# Mutating a minibinder against an Alicyclobacillus DinB family protein

A phenylalanine on a loop marks this site on the target, a DinB family protein from Alicyclobacillus. Beside it lie more hydrophobic side chains and a cluster of histidines. The binder is a helical minibinder of 86 residues. Every structure and binding effect described here is computed, not measured.

Target sequence: MNDVQQFVQHWWSHRQVLSELLQAIPEDKADFRPWEKAMSVTELAMHIASSAYKFVDSVANGRFEPGWDRPQAETLADARRILDEYTTKTRARLESLTPANLTDIVDGQAVFGFSAPGSVFLASALDHEIHHKGQLFVYARMAGAESVPFFSKR

Starting binder: MSEEEEWKEEAKEWLEDLIEQLEKRLENIGDDDSDEADIIKTFFSSMANHLKQTIRMLEKASGENFEELASYINILRSAYSQFFSR

Structure prediction before any mutation:
């Protein structure tokens, strides 16, 4: 199994949990925020989904462009649907990568002022998702979820 | 000192300087909670960690492993030349 395939399996073990976690949150808690300036449940889920796709898509394209928009979701049903759509396209984009994409330099100048190997962008995508998914576990319990999954899938 | 050892020292110093610049930028972002700042902090942290690992690999490298790593570091130096204007 090559390094891209290993990354995809690692990312998938976390993404599956993100989907389950969003299913565990009560339907009437779409707008829940743990404090006034925090993202809401749906905003956090959409932030994770769109940011992961942006990092991955940038590796495939060879550059990280400025300007990406977090999708909007008014309900948890909408957030779950949009997460599924992002999960499908992000996985497809990851599976299109080759080992060369991990070592090739991706142009990050416009946003970061720096360029880096694709592996740095993929590490960013996964670290960011794990971090925010950890936050979403706290959200879920505060919002009244009866149970939550373990943080990663086998 | 051999040519390989001199090259390693120069490369390490260059990598350490780049890491210092990335860490300063990470610190300067501070408390900004925007989506863009969140993404930038994540990237800078990942890149700094990658460069630190590259230095550790360089210190241990010999033979074919050194050649591969040196080629990679030269690609990085070319990509970041604008931060060290001539």
């Amino acid at each position: 199994m090559n390094d891209v395939q290993q990354f995809v399996q690692h990312w998938w073990s976390h993404r599956q949990v993100l989907s389950e976690l969003l299913q565990a949150i009560p339907e009437d808690k779409a707008d829940f925020r743990p404090w006034e300036k925090a993202m809401s449940v749906t905003e956090l889920a959409m932030h994770i989904a769109s940011s992961a796709y942006k990092f991955v898509d940038s590796v495939a394209n060879g550059r990280f462009e400025p300007g990406w928009d977090r999708p909007q979701a008014e309900t948890l049903a909408d957030a779950r649907r949009i997460l599924d759509e992002y999960t499908t396209k992000t996985r497809a984009r990851l599976e299109s990568l080759t080992p060369a994409n991990l070592t090739d330099i991706v142009d990050g100048q416009a946003v970061f002022g720096f360029s880096a190997p694709g592996s740095v962008f993929l590490a960013s995508a996964l670290d960011h998702e794990i971090h925010h998914k950890g936050q979403l576990f706290v959200y879920a319990r505060m919002a009244g979820a009866e149970s939550v999954p373990f943080f990663s899938k086998r | 000192m051999s040519e390989e050892e001199e090259w390693k020292e120069e490369a390490k110093e260059w990598l350490e300087d780049l890491i210092e610049q990335l860490e300063k930028r990470l610190e300067n972002i501070g408390d900004d909670d925007s989506d863009e700042a969140d993404i930038i902090k994540t990237f800078f942290s990942s890149m700094a960690n990658h460069l630190k690992q590259t230095i550790r690999m360089l210190e241990k490298a010999s033979g074919e492993n050194f050649e591969e790593l040196a080629s990679y570091i030269n690609i990085l130096r070319s990509a970041y030349s604008q931060f060290f204007s001539r």

That phenylalanine is target F114, and all three binder helices reach it. Helix 2 also runs across target F112, V120 and the histidines, while helix 3 lies against target I105 and P117. Each mutant is built on the running best, initially the starting binder.

## F43V

The binder is modified through F43V, and its predicted affinity falls. On helix 2, F43 rests against target F112, F114, A116, V120 and F121. Valine picks up target F55 but loses A116 and V120, probably because it is too short to span this hydrophobic patch.

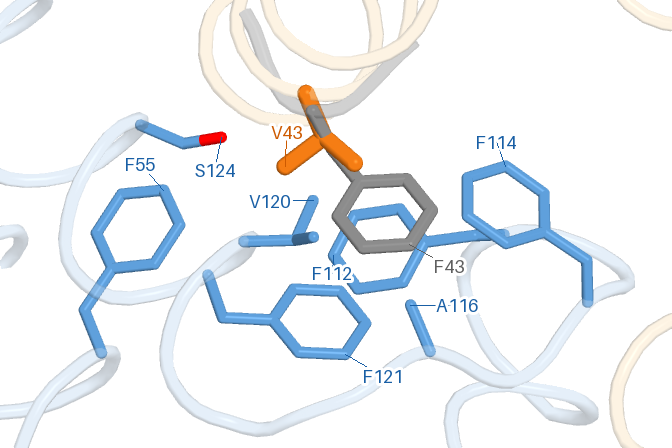
F43V among target F112, F114, V120 and F121, with the old side chain gray, the new one orange and target residues blue. Each close-up shows one of several predicted models, with close polar atoms joined by dashes; the description keeps to bonds found in a majority of the models.

## L76A

With L76A, the binder is expected to bind less tightly. L76, on helix 3, leans on target P117, whereas alanine has no lasting target contact. Binder Y80 also loses its hydrogen bond to the target S115 backbone, so the leucine may help seat the helix.

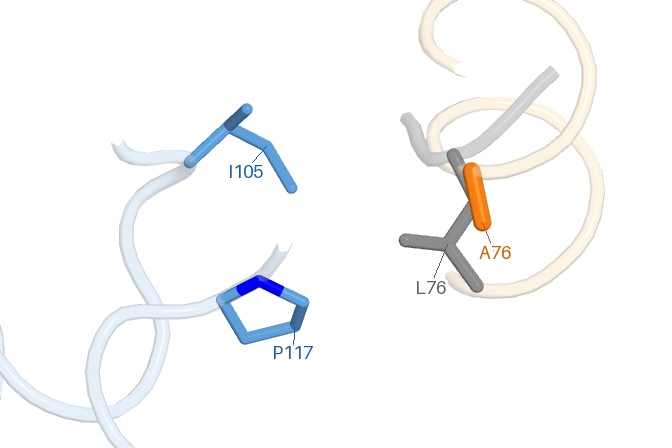
L76A beside target I105 and P117.

## L22Y

In the modelled complex, the L22Y mutant binds far less favorably than the running best. L22, on helix 1, touches target F114. The mutant cannot be placed reliably on the target, so its contacts are unknown, though the larger ring may crowd this spot.

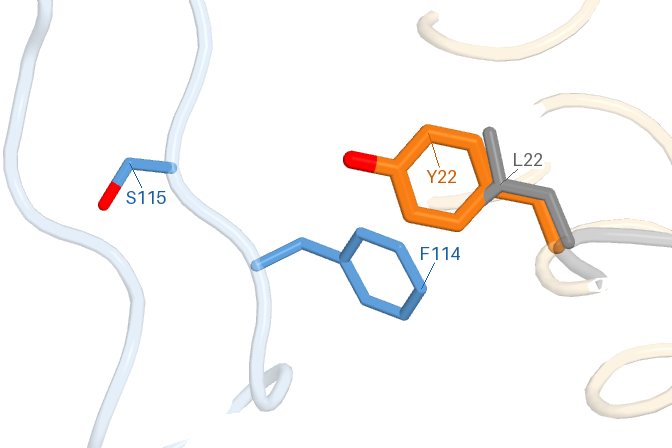
L22Y near target F114 and S115, with the mutant laid onto the earlier design's pose.

## F43S

F43S seems, by prediction, to diminish affinity. Serine stays near target F112, F114 and F121 but, like valine, gives up A116 and V120. A small polar group is likely a poor filler for this nonpolar space.

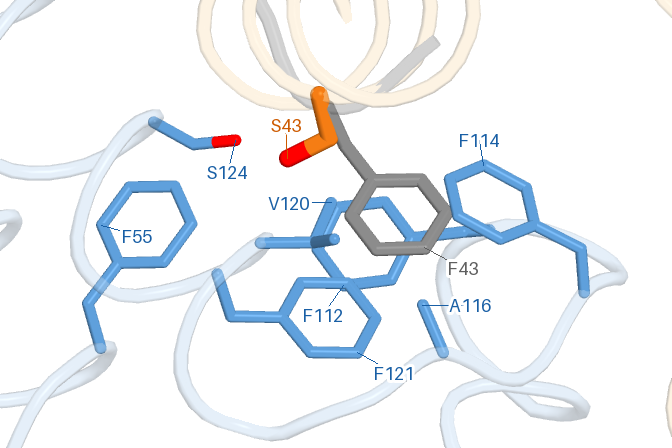
F43S with target F112, F114, A116, V120 and F121.

## H50D

Mutant H50D is predicted to be affinity-lowering. H50, on helix 2, lies against target V120, and aspartate keeps no stable contact. A short, charged side chain presumably offers little to a hydrophobic surface.

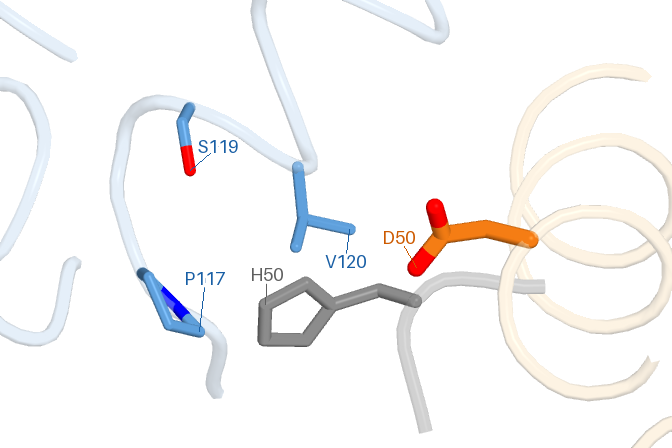
H50D near target P117, S119 and V120.

## D38N and I75T

The binder is changed through D38N and I75T, and its computed affinity falls. On helix 2, D38 hydrogen-bonds to target H47, H128 and H132, and the neutral asparagine holds none of them. On helix 3, threonine still touches target I105, as isoleucine does. The lost bonds are the likelier cause, but the pair is not separated. The starting binder remains the running best.

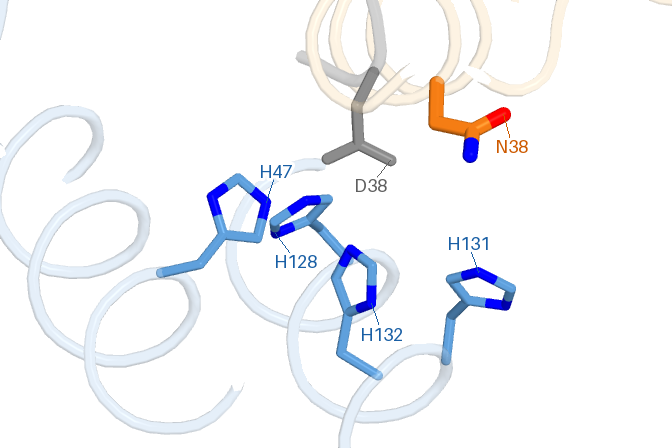
D38N at target H47, H128, H131 and H132.

## I75R

With I75R, the binder is expected to bind much more tightly. Arginine trades the isoleucine's contact with target I105 for a hydrogen bond to the target T103 backbone. Its length and positive charge plausibly suit this polar edge, next to acidic target D104. Binder R25 also gains a bond to the target F112 backbone, and binder H50 reaches target P117. I75R is carried forward.

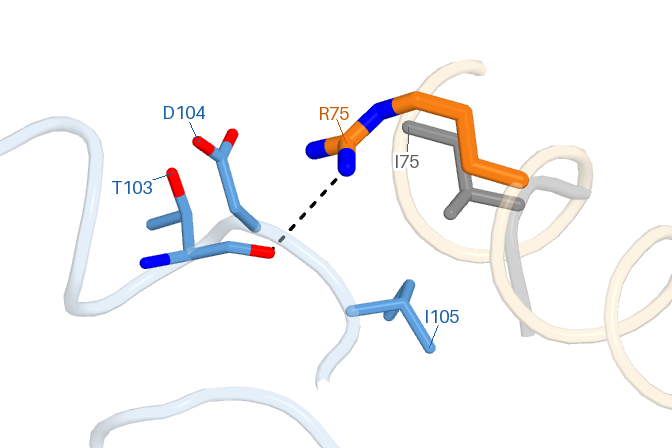
I75R beside target T103, D104 and I105.

## I39E

In the model, the I39E mutant binds about as favorably as the running best. I39, on helix 2, contacts target F55, W68, F112 and H128. Glutamate keeps the first two, touches target H47, hydrogen-bonds to target S51 and forms a salt bridge with target R70. These polar gains may only offset the lost packing, and I39 stays.

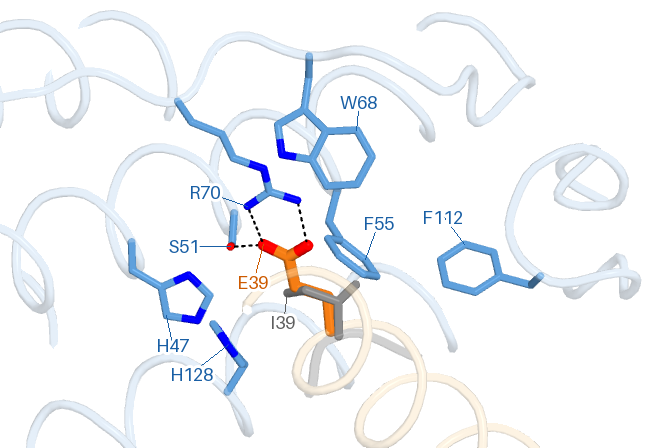
I39E among target S51, F55, W68 and R70.

## F43W and A79E

Together, F43W and A79E seem to diminish predicted affinity. Tryptophan keeps all of the phenylalanine's partners. On helix 3, A79 only grazes target I105, while glutamate hydrogen-bonds to target S115. Binder R25 loses its bond to the target F112 backbone, but the contacts do not clearly assign the loss to either mutation.

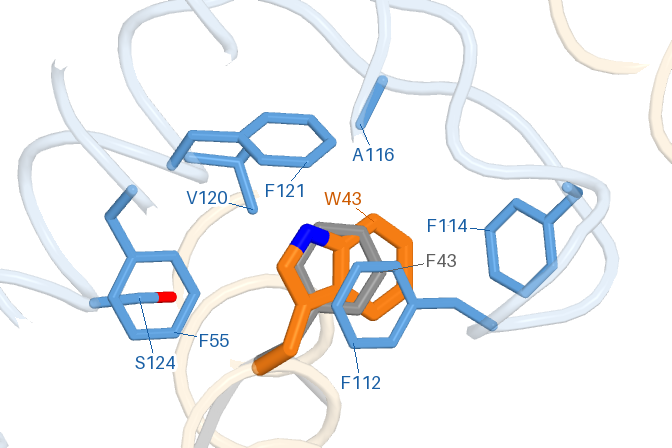
F43W with target F112, F114, A116, V120 and F121.

## I39M

Mutant I39M is predicted to be affinity-preserving. Methionine keeps target F55 and W68, and exchanges target F112 and H128 for S51, K54 and F64. The space appears to accept a flexible chain without rewarding it, and I39 stays.

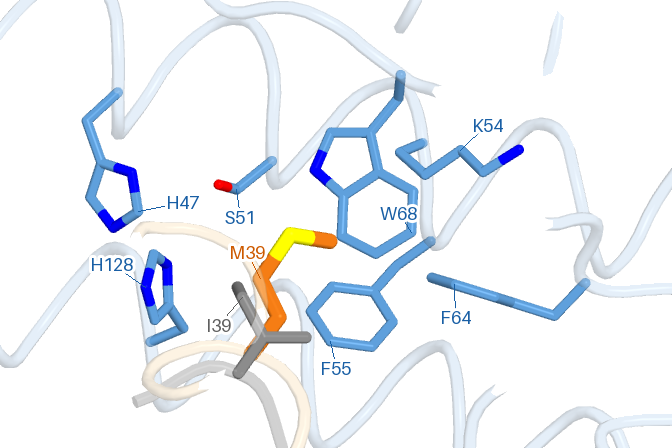
I39M among target K54, F55, F64 and W68.

## F43V with R75 in place

The binder is modified through F43V, now alongside R75, and its predicted affinity falls sharply. Valine again gains target F55 and loses A116 and V120, while binder L18 and R25 stop packing against target F114. The arginine evidently cannot make up for an underfilled patch.

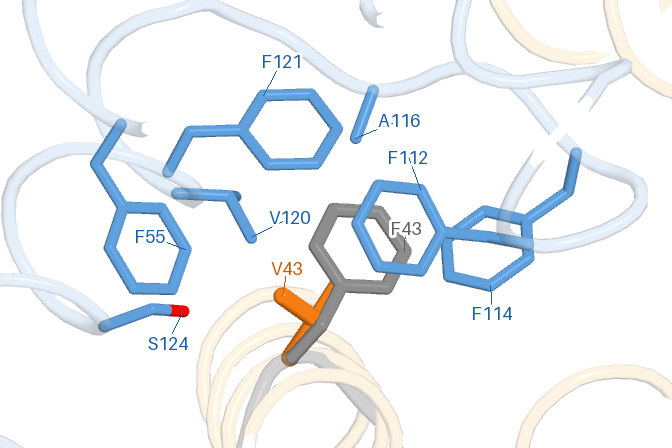
F43V with target F55, F112, A116 and V120.

## F43M and H50M

With F43M and H50M, the binder is expected to bind much less tightly. Methionine at 43 loses target A116, and methionine at 50 keeps target V120 but loses P117. Flexible chains may cover these surfaces less well than rings do, though each mutation's share is unknown.

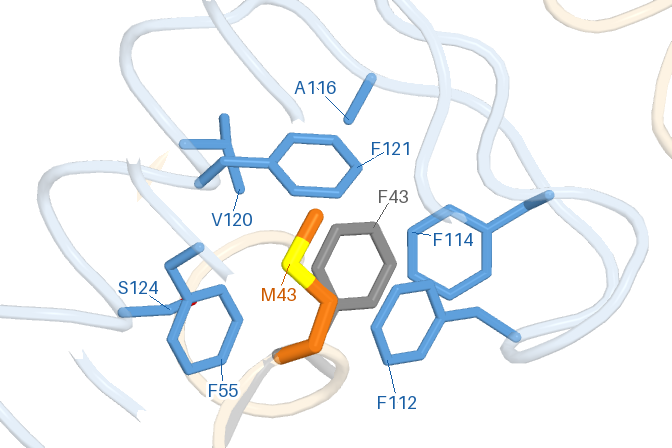
F43M with target F112, F114, A116, V120 and F121.

## D38P

In the modelled complex, the D38P mutant binds far less favorably than the running best. The aspartate's hydrogen bonds to the histidines vanish, and proline merely brushes target H128 and H131. Binder S46 also loses its bond to target S124. Proline may distort helix 2 as well, but both replacements of D38 point to the value of its carboxylate.

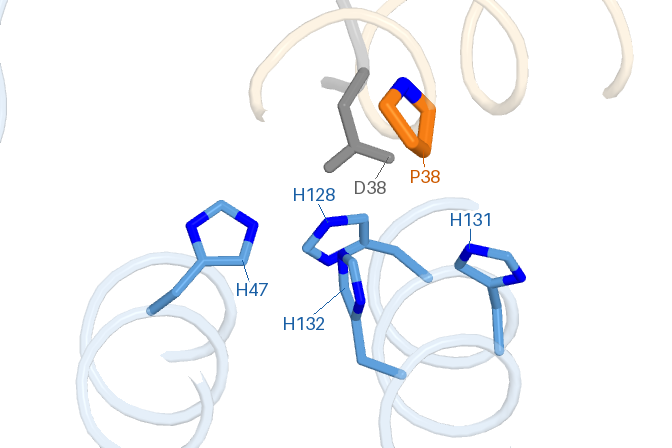
D38P at target H47, H128, H131 and H132.

## Y80A

Y80A seems to leave predicted affinity intact. Y80, on helix 3, lies against target F114 and S115 and hydrogen-bonds to the S115 backbone, all of which alanine forfeits. New contacts may compensate: binder M47 reaches target F114, and binder A79 settles against target I105 and S115. With no gain, Y80 stays.

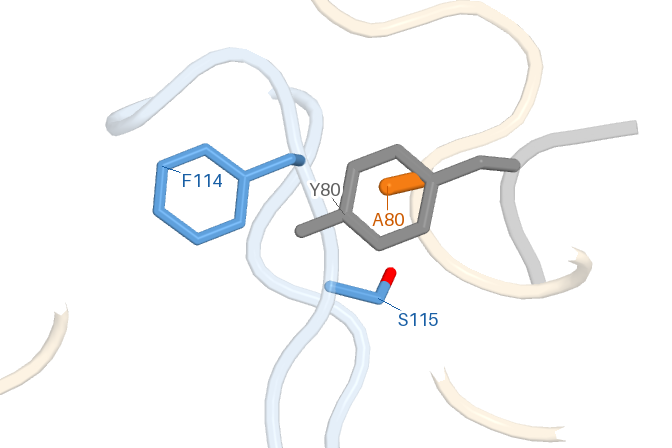
Y80A beside target F114 and S115.

## F43W

Mutant F43W is predicted to be affinity-preserving. Tryptophan retains the phenylalanine's partners and adds target S115, so either ring appears to fill the patch. This suggests that the earlier paired loss comes from A79E, alone or in combination. F43 stays.

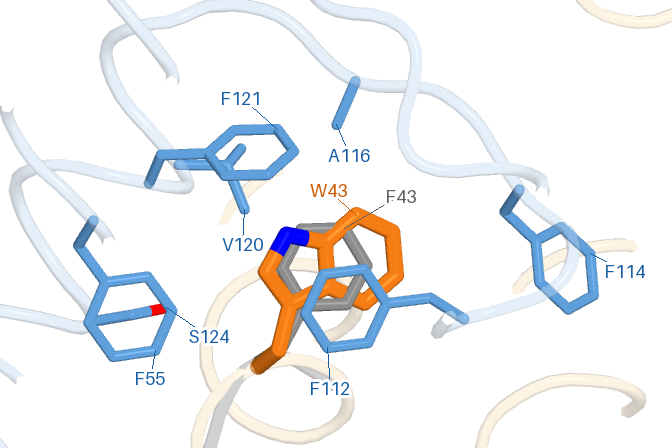
F43W among target F112, F114, V120 and F121.

## I39V

The binder is changed through I39V, and its computed affinity holds steady. The shorter valine keeps target F55, W68 and F112 and loses only H128. That contact seems dispensable, as with glutamate and methionine here. The running best is unchanged.

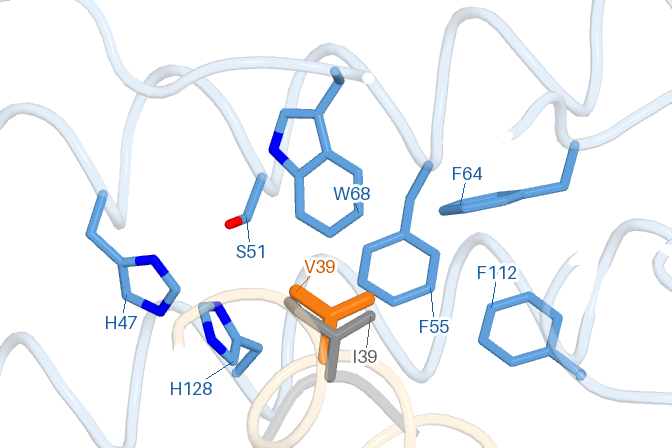
I39V among target F55, W68, F112 and H128.

## D35E and H50F

With D35E and H50F, the binder is expected to bind more tightly. On helix 2, glutamate keeps the aspartate's contact with target H47 and its salt bridge to target R70, and also reaches target M39. Phenylalanine covers target P117 and V120 as histidine does, with a less polar ring that may suit them better. Neither mutation is tested alone, so they share the credit, and both are carried forward.

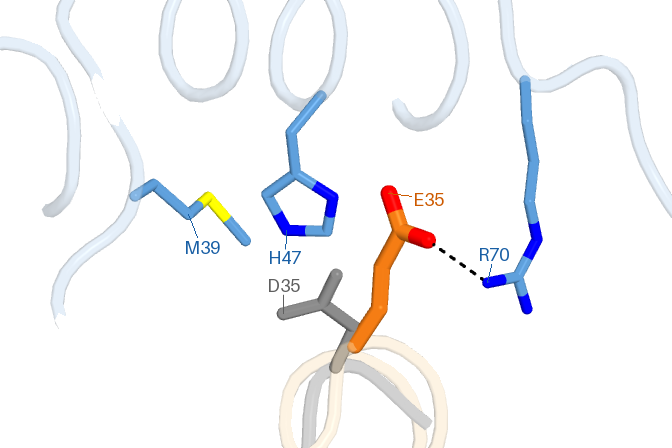
D35E beside target M39, H47 and R70.

## F43V and S46V

In the model, the mutant with F43V and S46V binds less favorably than the running best. Valine at 43 gains target F114 but loses V120. Valine at 46, also on helix 2, swaps the serine's hydrogen bond to target S124 for packing against target V120, A123 and S124. The drop fits the other F43V results, leaving the effect of S46V unresolved. Neither is kept.

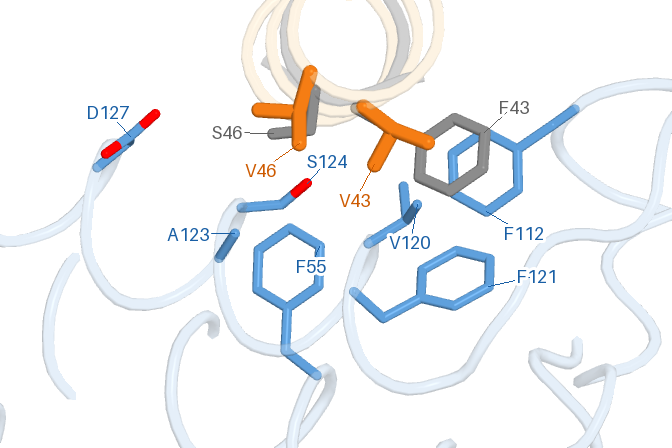
F43V and S46V with target F55, F112, V120, A123 and S124.

## What this target wants from a binder

The best design carries D35E, H50F and I75R. It has a confidently modelled interface and is predicted to bind far better than the start.

Final binder: MSEEEEWKEEAKEWLEDLIEQLEKRLENIGDDDSEEADIIKTFFSSMANFLKQTIRMLEKASGENFEELASYINRLRSAYSQFFSR

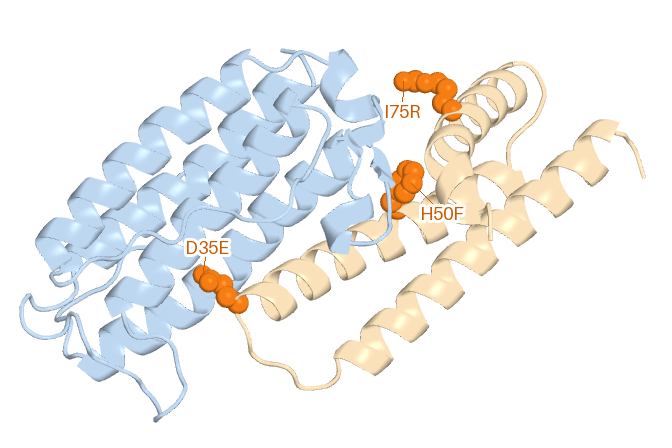
The whole final complex, with the target pale blue, the binder pale orange and the side chains that differ from the start as orange spheres.

Helix 2 carries most of the interface. The predictions favor an aromatic ring, phenylalanine or tryptophan, at binder position 43 against target F112, V120 and F121, and aspartate at 38 facing target H47, H128 and H132. As a pair, they favor glutamate at 35 near target R70 and phenylalanine at 50 over target P117 and V120.

On helix 3 they favor leucine over alanine at 76, and arginine at 75, which gives the largest predicted gain and forms a salt bridge with target D104 in the final model. On helix 1 they favor keeping leucine at 22 against target F114. Binder positions 39 and 80 tolerate the replacements tried, despite their contacts.

The predictions argue against small side chains at 43, proline at 38, aspartate at 50 and tyrosine at 22, and less directly against glutamate at 79.